Designing a minibinder against an alphaproteobacterial ferroxidase

Target ferroxidase, possibly a single domain: MSLDESQFHEIADTFLDELFDHLDEQIGDRADVDMEDGILNVELDAGGTYIINKHAPNKQIWLASPKSGASHYEYKDERWIGTRDGADLQNRLAEELNVTLS

Starting 80-residue minibinder: LKLRERVAFVFPEGNFDYKELLKAKTDDELYKILSKQLKKMGIKDFEIEFYYDEEEGEQRPAEVIPKDGLAYFIFIYYEN

In silico complex, binder last:
């Protein structure tokens, strides 16, 4: 069964906080990694901006990637899975940003 | 009569005419404006999805989903 709203926020906020810490540590010298009001912003020095945010009405995380475009993810089996393509959000970000996220 | 300012954001960044997007007052008008701009960009096949909740009354995202190419989120909301 799907998450309730409180569970969604707890899981999504934990994921975004951990993602922020990993990205800031690994690419902070080549990107401006910022978290404000639950919105994770990654502005690459080379150009392009990632936005990762919650979309609570659908209990999703929304990604806007300058490389792969807009996409949205639902929580399944302890992973954030793309609703259109089944892609793992963490794996997509790791590949696109050349980082290790686990 | 007070005029509330609207702002538009497109994520990821694209070659949209943001001033034209702000002319839309309805989802139908936004669809027409987006369709015109997409066709001008050479994007012939696309869907536009509106995430409108009549009960909320705040900003409403739309999503442009081309058959080939990147999708975009469109946010239009009032400043202040």
């Amino acid at each position: 069964m799907s998450l309730d709203e409180s569970q969604f926020h707890e899981i999504a906020d934990t994921f975004l906080d951990e993602l922020f810490d990993h990205l800031d540590e690994q690419i902070g010298d080549r990107a401006d990694v910022d978290m404000e009001d639950g919105i994770l912003n990654v502005e690459l020095d080379a150009g392009g901006t990632y936005i990762i945010n919650k979309h609570a009405p659908n209990k999703q995380i929304w990604l806007a990637s300058p490389k792969s475009g807009a996409s949205h993810y639902e929580y399944k089996d302890e992973r954030w899975i793309g609703t259109r393509d089944g892609a793992d959000l963490q794996n997509r970000l790791a590949e696109e940003l050349n980082v290790t996220l686990s | 009569l007070k005029l509330r300012e609207r702002v538009a954001f497109v994520f990821p960044e694209g070659n949209f005419d943001y001033k034209e997007l702000l002319k839309a007052k309805t989802d139908d008008e936004l669809y027409k404006i987006l369709s015109k701009q997409l066709k001008k960009m050479g994007i012939k096949d696309f869907e536009i999805e509106f995430y409108y909740d009549e009960e909320e009354g705040e900003q409403r995202p739309a999503e442009v989903i081309p058959k080939d190419g990147l999708a975009y989120f469109i946010f239009i909301y009032y400043e202040n």

The site on the target spans strand residues including Ile51, Trp62, Ala70 and His72, the loop from Pro66 to Gly69, and Arg84 in another loop. All structures and outcomes here are computer predictions, untested by experiment. Each round mutates the baseline, the best binder so far, which changes only when a variant beats it.

1. Problem: The binder's loop residue Ala71 packs against target Ala70 and shares a backbone hydrogen bond with it. Should A71N be considered a predicted downgrade? Solution: No, essentially a lateral move. Asn71 keeps both interactions, probably because a bond between backbones needs no particular side chain.

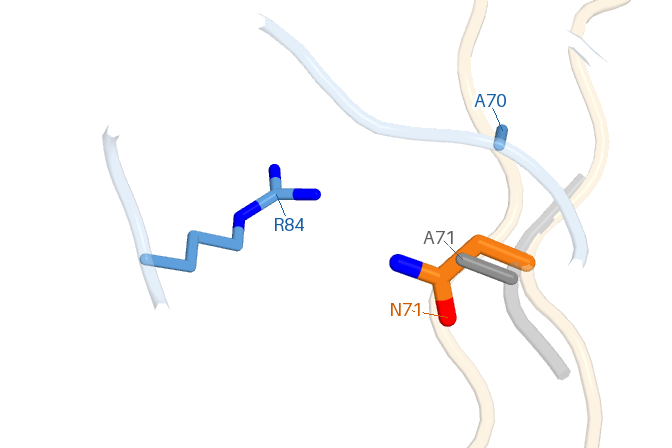
A71N near target Ala70 and Arg84, with the old side chain gray, the new one orange and target residues blue. Here and below, any dashes link polar atoms that lie close in one sampled model; the text goes by what most predictions agree on, which may be fewer bonds.

2. Problem: Phe11, on the binder's first strand, rests against target Ile51. Is predicted binding worse or better with F11L? Solution: Far worse, with no reliable binding pose. Leucine is smaller but still hydrophobic, and the contacts alone do not explain the drop.

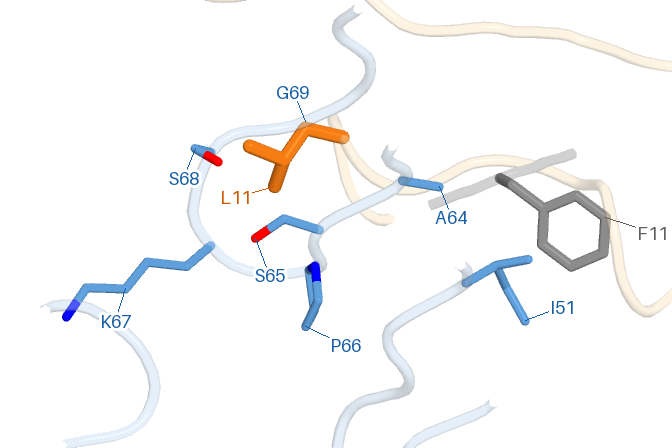
F11L overlaid on the baseline pose, near target Ile51 and Ala64 through Gly69.

3. Problem: Phe73, on the binder's fourth strand, packs against target Trp62, Ala70 and His72. Could F73M boost predicted affinity? Solution: No, it likely reduces it sharply, and the docking becomes uncertain. Flexible methionine may be a poor substitute for a flat ring beside the target's aromatic side chains.

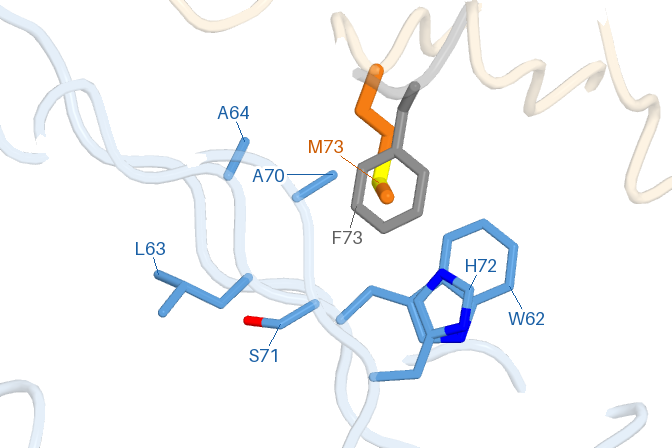
F73M near target Trp62, Ala70 and His72.

4. Problem: Tyr51, on the binder's second strand, also leans on target Trp62. True or false: Y51V would outperform the baseline. Solution: False, it is predicted to underperform, and no dependable pose emerges. Valine is probably too short to reach the tryptophan.

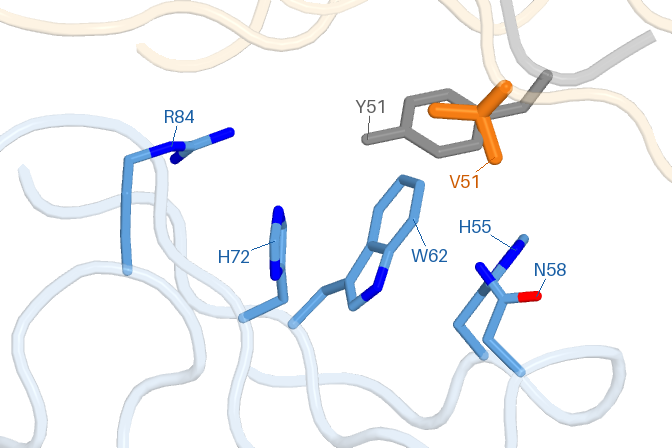
Y51V near target Trp62, His72 and Arg84.

5. Problem: Binder Phe11 touches target Ile51, Leu70 lies against the target loop at Ser68 and Gly69, and Phe73 meets Trp62, Ala70 and His72. Does F11M/L70S/F73V improve modelled binding? Solution: No, it declines steeply, leaving the pose unresolved. Shrinking several hydrophobic side chains plausibly strips away packing, though their effects cannot be separated.

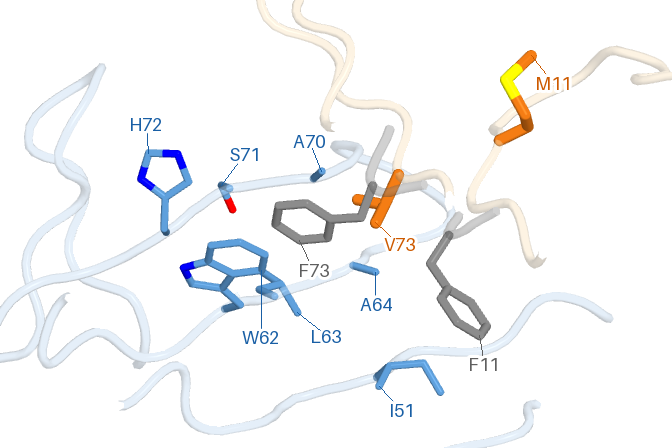
F73V and F11M overlaid on the baseline pose, near target Ile51, Trp62 and His72.

6. Problem: Binder Phe11 contacts target Ile51, while Ala71 bonds to target Ala70 and Tyr72 grazes it. Is F11L/A71W/Y72L a predicted downgrade? Solution: Yes, a large one, without a credible pose. F11L alone does similar damage on this baseline, so little can be learned about its companions.

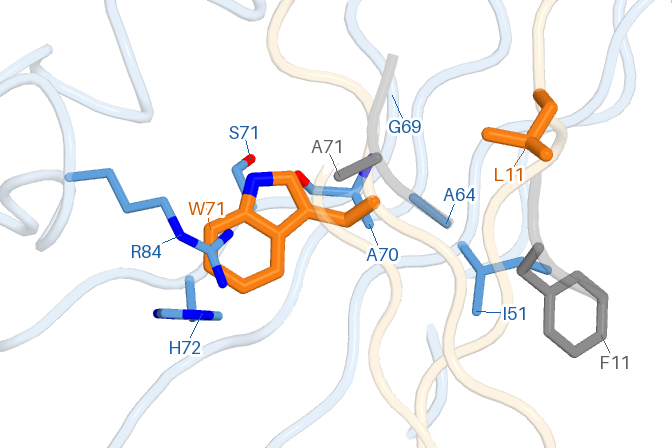
F11L and A71W overlaid on the baseline pose, near target Ile51, Ala70 and Arg84.

7. Problem: Binder Tyr51 and Phe73 both press on target Trp62, and Ala71 pairs with target Ala70. Is modelled binding worse or better with Y51H/A71N/F73M? Solution: Much worse, and the binder cannot be placed reliably. A71N is neutral alone and F73M harmful, so the methionine could suffice to explain this.

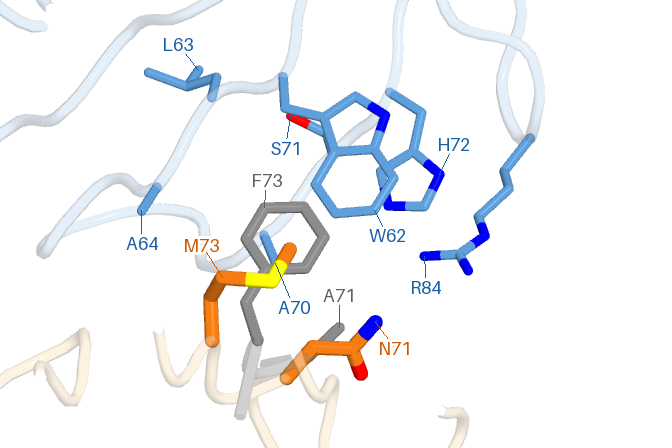
F73M and A71N near target Trp62, Ala70 and His72.

8. Problem: Phe9, on the binder's first strand, has no lasting target contact. Could F9K boost affinity? Solution: Yes, the prediction improves, and F9K enters the baseline. Lys9 makes no steady contact either, so any benefit is presumably indirect, perhaps through the binder's fold or charge.

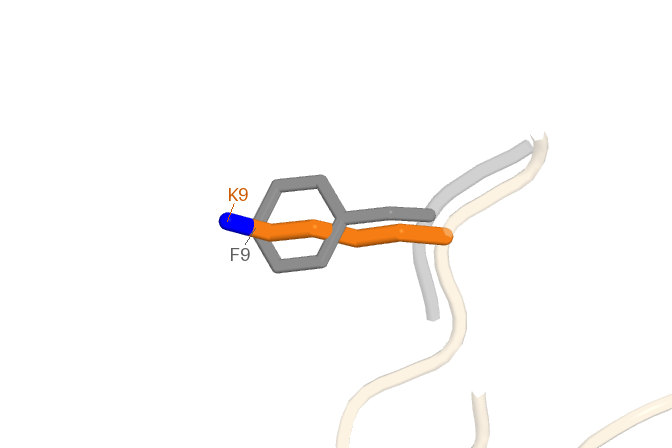
F9K, with no target residue close enough to draw.

9. Problem: Asp27, in the binder's second helix, makes no consistent target contact. True or false: D27E would outperform the baseline. Solution: False, it is predicted to fall far behind, with no trustworthy pose. Interface contacts offer no explanation for so small a change mattering.

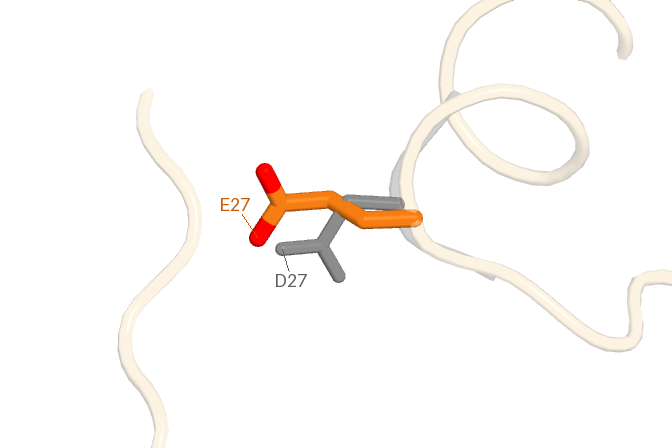
D27E overlaid on the baseline pose, with no target residue close enough to draw.

10. Problem: Binder Lys19, in the first helix, has no steady target contact; Leu70 covers target Ser68 and Gly69; Phe73 touches target Trp62 and Ala70 through His72. Does K19E/L70K/F73V improve predicted binding? Solution: No, it declines greatly, and docking is uncertain. Losing the ring and putting a charge at a packing position are both plausible causes.

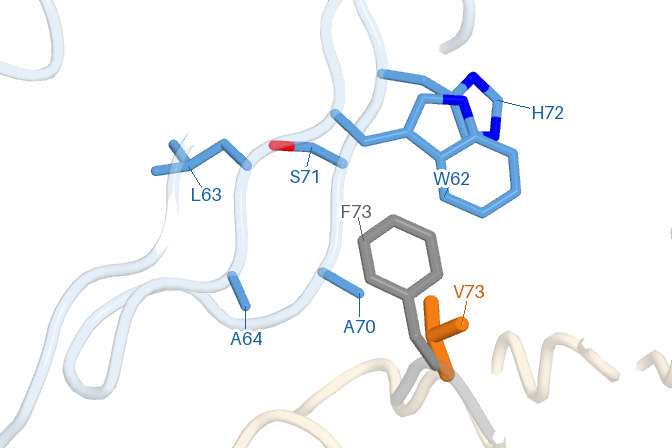
F73V overlaid on the baseline pose, near target Trp62 and Ala70 through His72.

11. Problem: Binder Asp53 brushes target Pro57, Ile65 packs against target Arg84, and Leu70 meets the target loop. Is D53I/I65D/L70A a predicted downgrade? Solution: Yes, a severe one, with no convincing pose. Aspartate might seem to suit arginine, but reduced hydrophobic packing at binder positions 65 and 70 may outweigh any attraction.

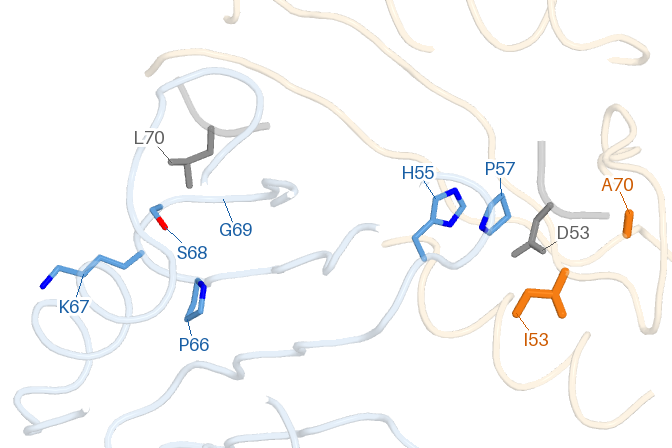
L70A and D53I overlaid on the baseline pose, near target Pro57, Ser68 and Gly69.

12. Problem: Binder Pro61, on the third strand, joins Phe73 against target Trp62, while Tyr72 skims target Ala70. Is predicted binding worse or better with P61A/Y72F/F73Y? Solution: Far worse, with the pose in doubt. An added hydroxyl at 73 may fit poorly, or Ala61 may cover too little tryptophan; neither is tested alone.

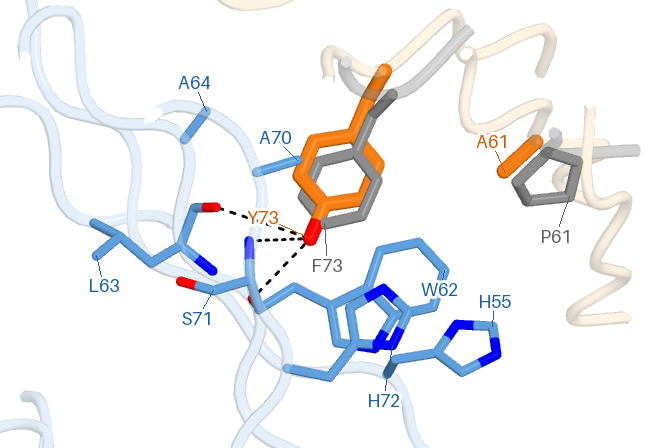
F73Y and P61A near target Trp62, Ala70 and His72.

13. Problem: The binder's loop residue Leu70 nestles against target Ser68 and Gly69. Could L70S alone boost predicted affinity? Solution: No, it likely reduces it greatly, and no stable placement is found. Glycine leaves the target backbone exposed, and small, polar serine probably cannot cover it as leucine does.

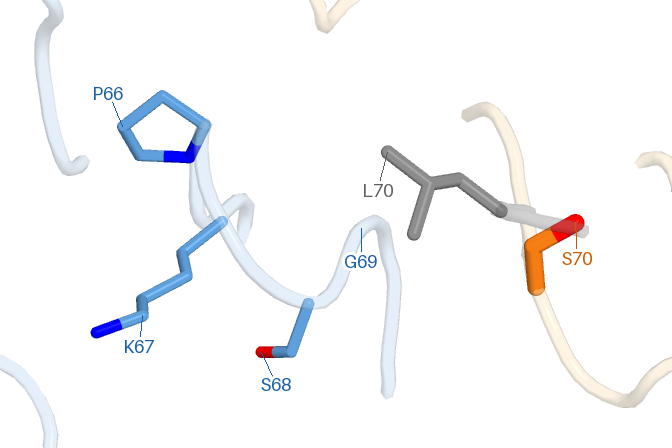
L70S overlaid on the baseline pose, near target Pro66 through Gly69.

14. Problem: Binder Tyr18, in the first helix, lacks steady target contact, Pro61 touches target Trp62, and Ala71 bonds to target Ala70. True or false: Y18E/P61I/A71N would outperform the baseline. Solution: True, in the prediction, and all three are carried forward. Ile61 still packs on Trp62, Asn71 preserves its predecessor's contacts, and Glu18 adds none. Isoleucine suits a strand and may cover the tryptophan better, but its contribution is not isolated.

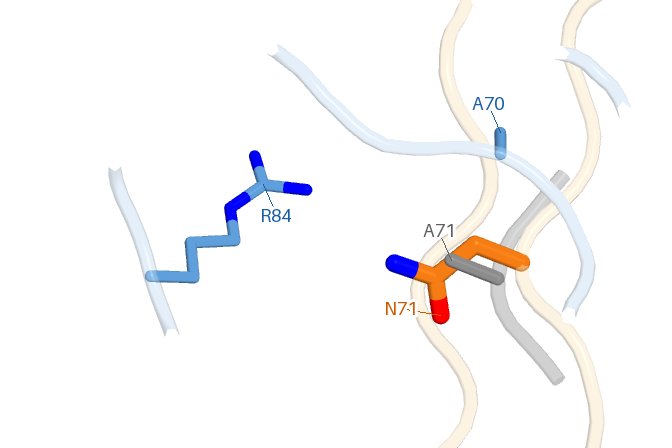
A71N near target Ala70 and Arg84.

15. Problem: Binder Leu3, in a loop, and Glu20, in the first helix, make no lasting target contact, while Phe11 rests on target Ile51. Does L3K/F11L/E20D improve modelled binding? Solution: Yes, and this becomes the baseline. Leu11 keeps the Ile51 contact, while Lys3 and Asp20 add none. Elsewhere, binder Pro12 gains packing on target Ala64, Phe73 on Ser71, and Tyr51 hydrogen-bonds to His72. Binder Asp53 leaves target Pro57, and binder Glu55 no longer sits near the like-charged target Glu5. The binder may settle slightly differently; given round 2, the effect of F11L appears to depend on the surrounding sequence.

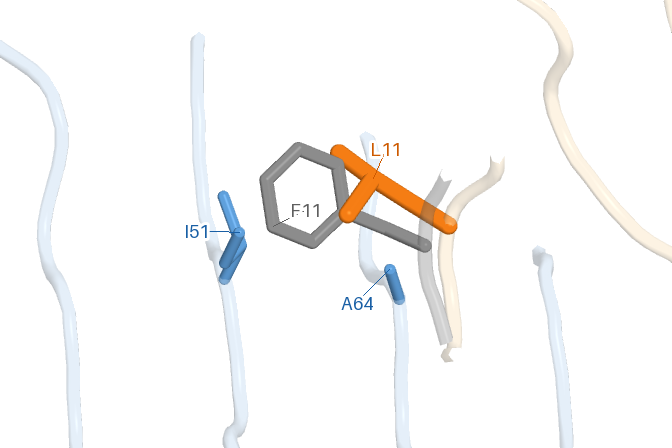
F11L near target Ile51 and Ala64.

16. Problem: Binder Tyr51 packs on target Trp62 and hydrogen-bonds to His72, Ile65 lies against target Arg84, and Leu70 covers target Ser68 and Gly69. Is Y51F/I65N/L70I a predicted downgrade? Solution: Yes. Phe51 packs on Trp62 and His72 but loses the hydrogen bond, Asn65 hardly reaches Arg84, and Ile70 retains the loop contacts. Binder Glu63 gains packing on target Ala70, and Phe73 trades target Ser71 for Ala64. The missing hydroxyl and thinner Arg84 contact are the likeliest costs.

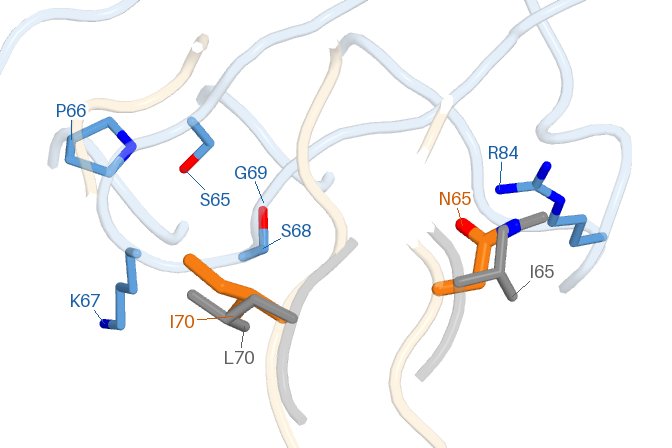
L70I and I65N near target Ser68, Gly69 and Arg84.

17. Problem: Binder Glu63, on the third strand, hydrogen-bonds to target His72 and forms a salt bridge with Arg84; Leu11 touches target Ile51, and Leu70 the target loop. Is predicted binding worse or better with L11F/E63R/L70I? Solution: Far worse, with no reliable pose. Phe11 and Ile70 each appear in well-defined complexes earlier, so suspicion falls on Arg63, which would replace attraction to Arg84 with repulsion.

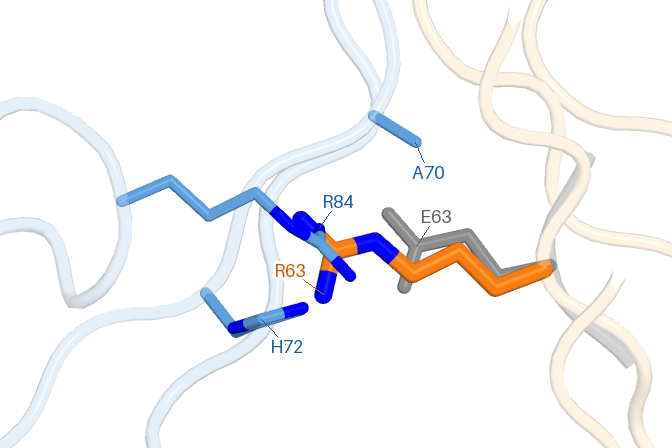
E63R overlaid on the baseline pose, near target Ala70, His72 and Arg84.

The best design comes from round 15 and carries L3K/F9K/F11L/Y18E/E20D/P61I/A71N. It is predicted to bind far better than the start, with a confidently modelled interface.

Final sequence: LKKRERVAKVLPEGNFDEKDLLKAKTDDELYKILSKQLKKMGIKDFEIEFYYDEEEGEQRIAEVIPKDGLNYFIFIYYEN

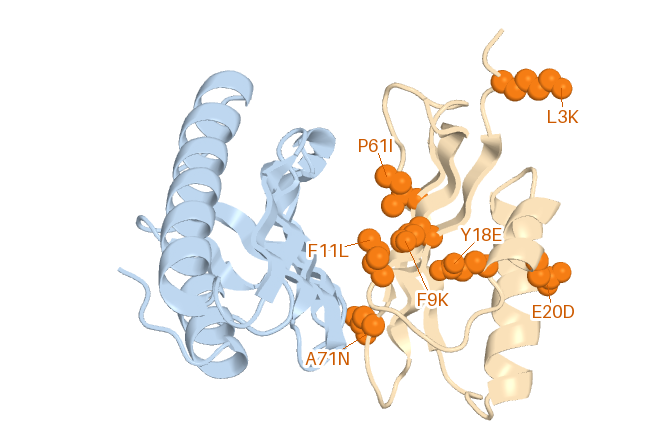
The final complex, with the target pale blue, the binder pale orange and side chains that differ from the start as orange spheres.

The predictions favor a binder that surrounds target Trp62 with aromatic and hydrophobic side chains: Tyr51, Ile61, Phe73 and Phe75, the last never varied. Tyr51 also offers a hydroxyl to target His72. Target Arg84 is best met by acidic Glu63 and Glu49, which both form salt bridges in the final model, with Ile65 packing alongside. The target loop around Gly69 suits binder Leu70 and Pro12, and target Ile51 takes a hydrophobic residue at binder position 11, leucine or phenylalanine depending on context. Binder position 71 supplies a backbone bond to target Ala70 with either alanine or asparagine.

The predictions argue against replacing Phe73, shortening Tyr51, putting a small or polar residue at 70 and, less certainly, placing a positive charge at 63. Positions away from the interface deserve care too: the models favor lysine at 9 and disfavor glutamate at 27, for reasons the contacts do not reveal.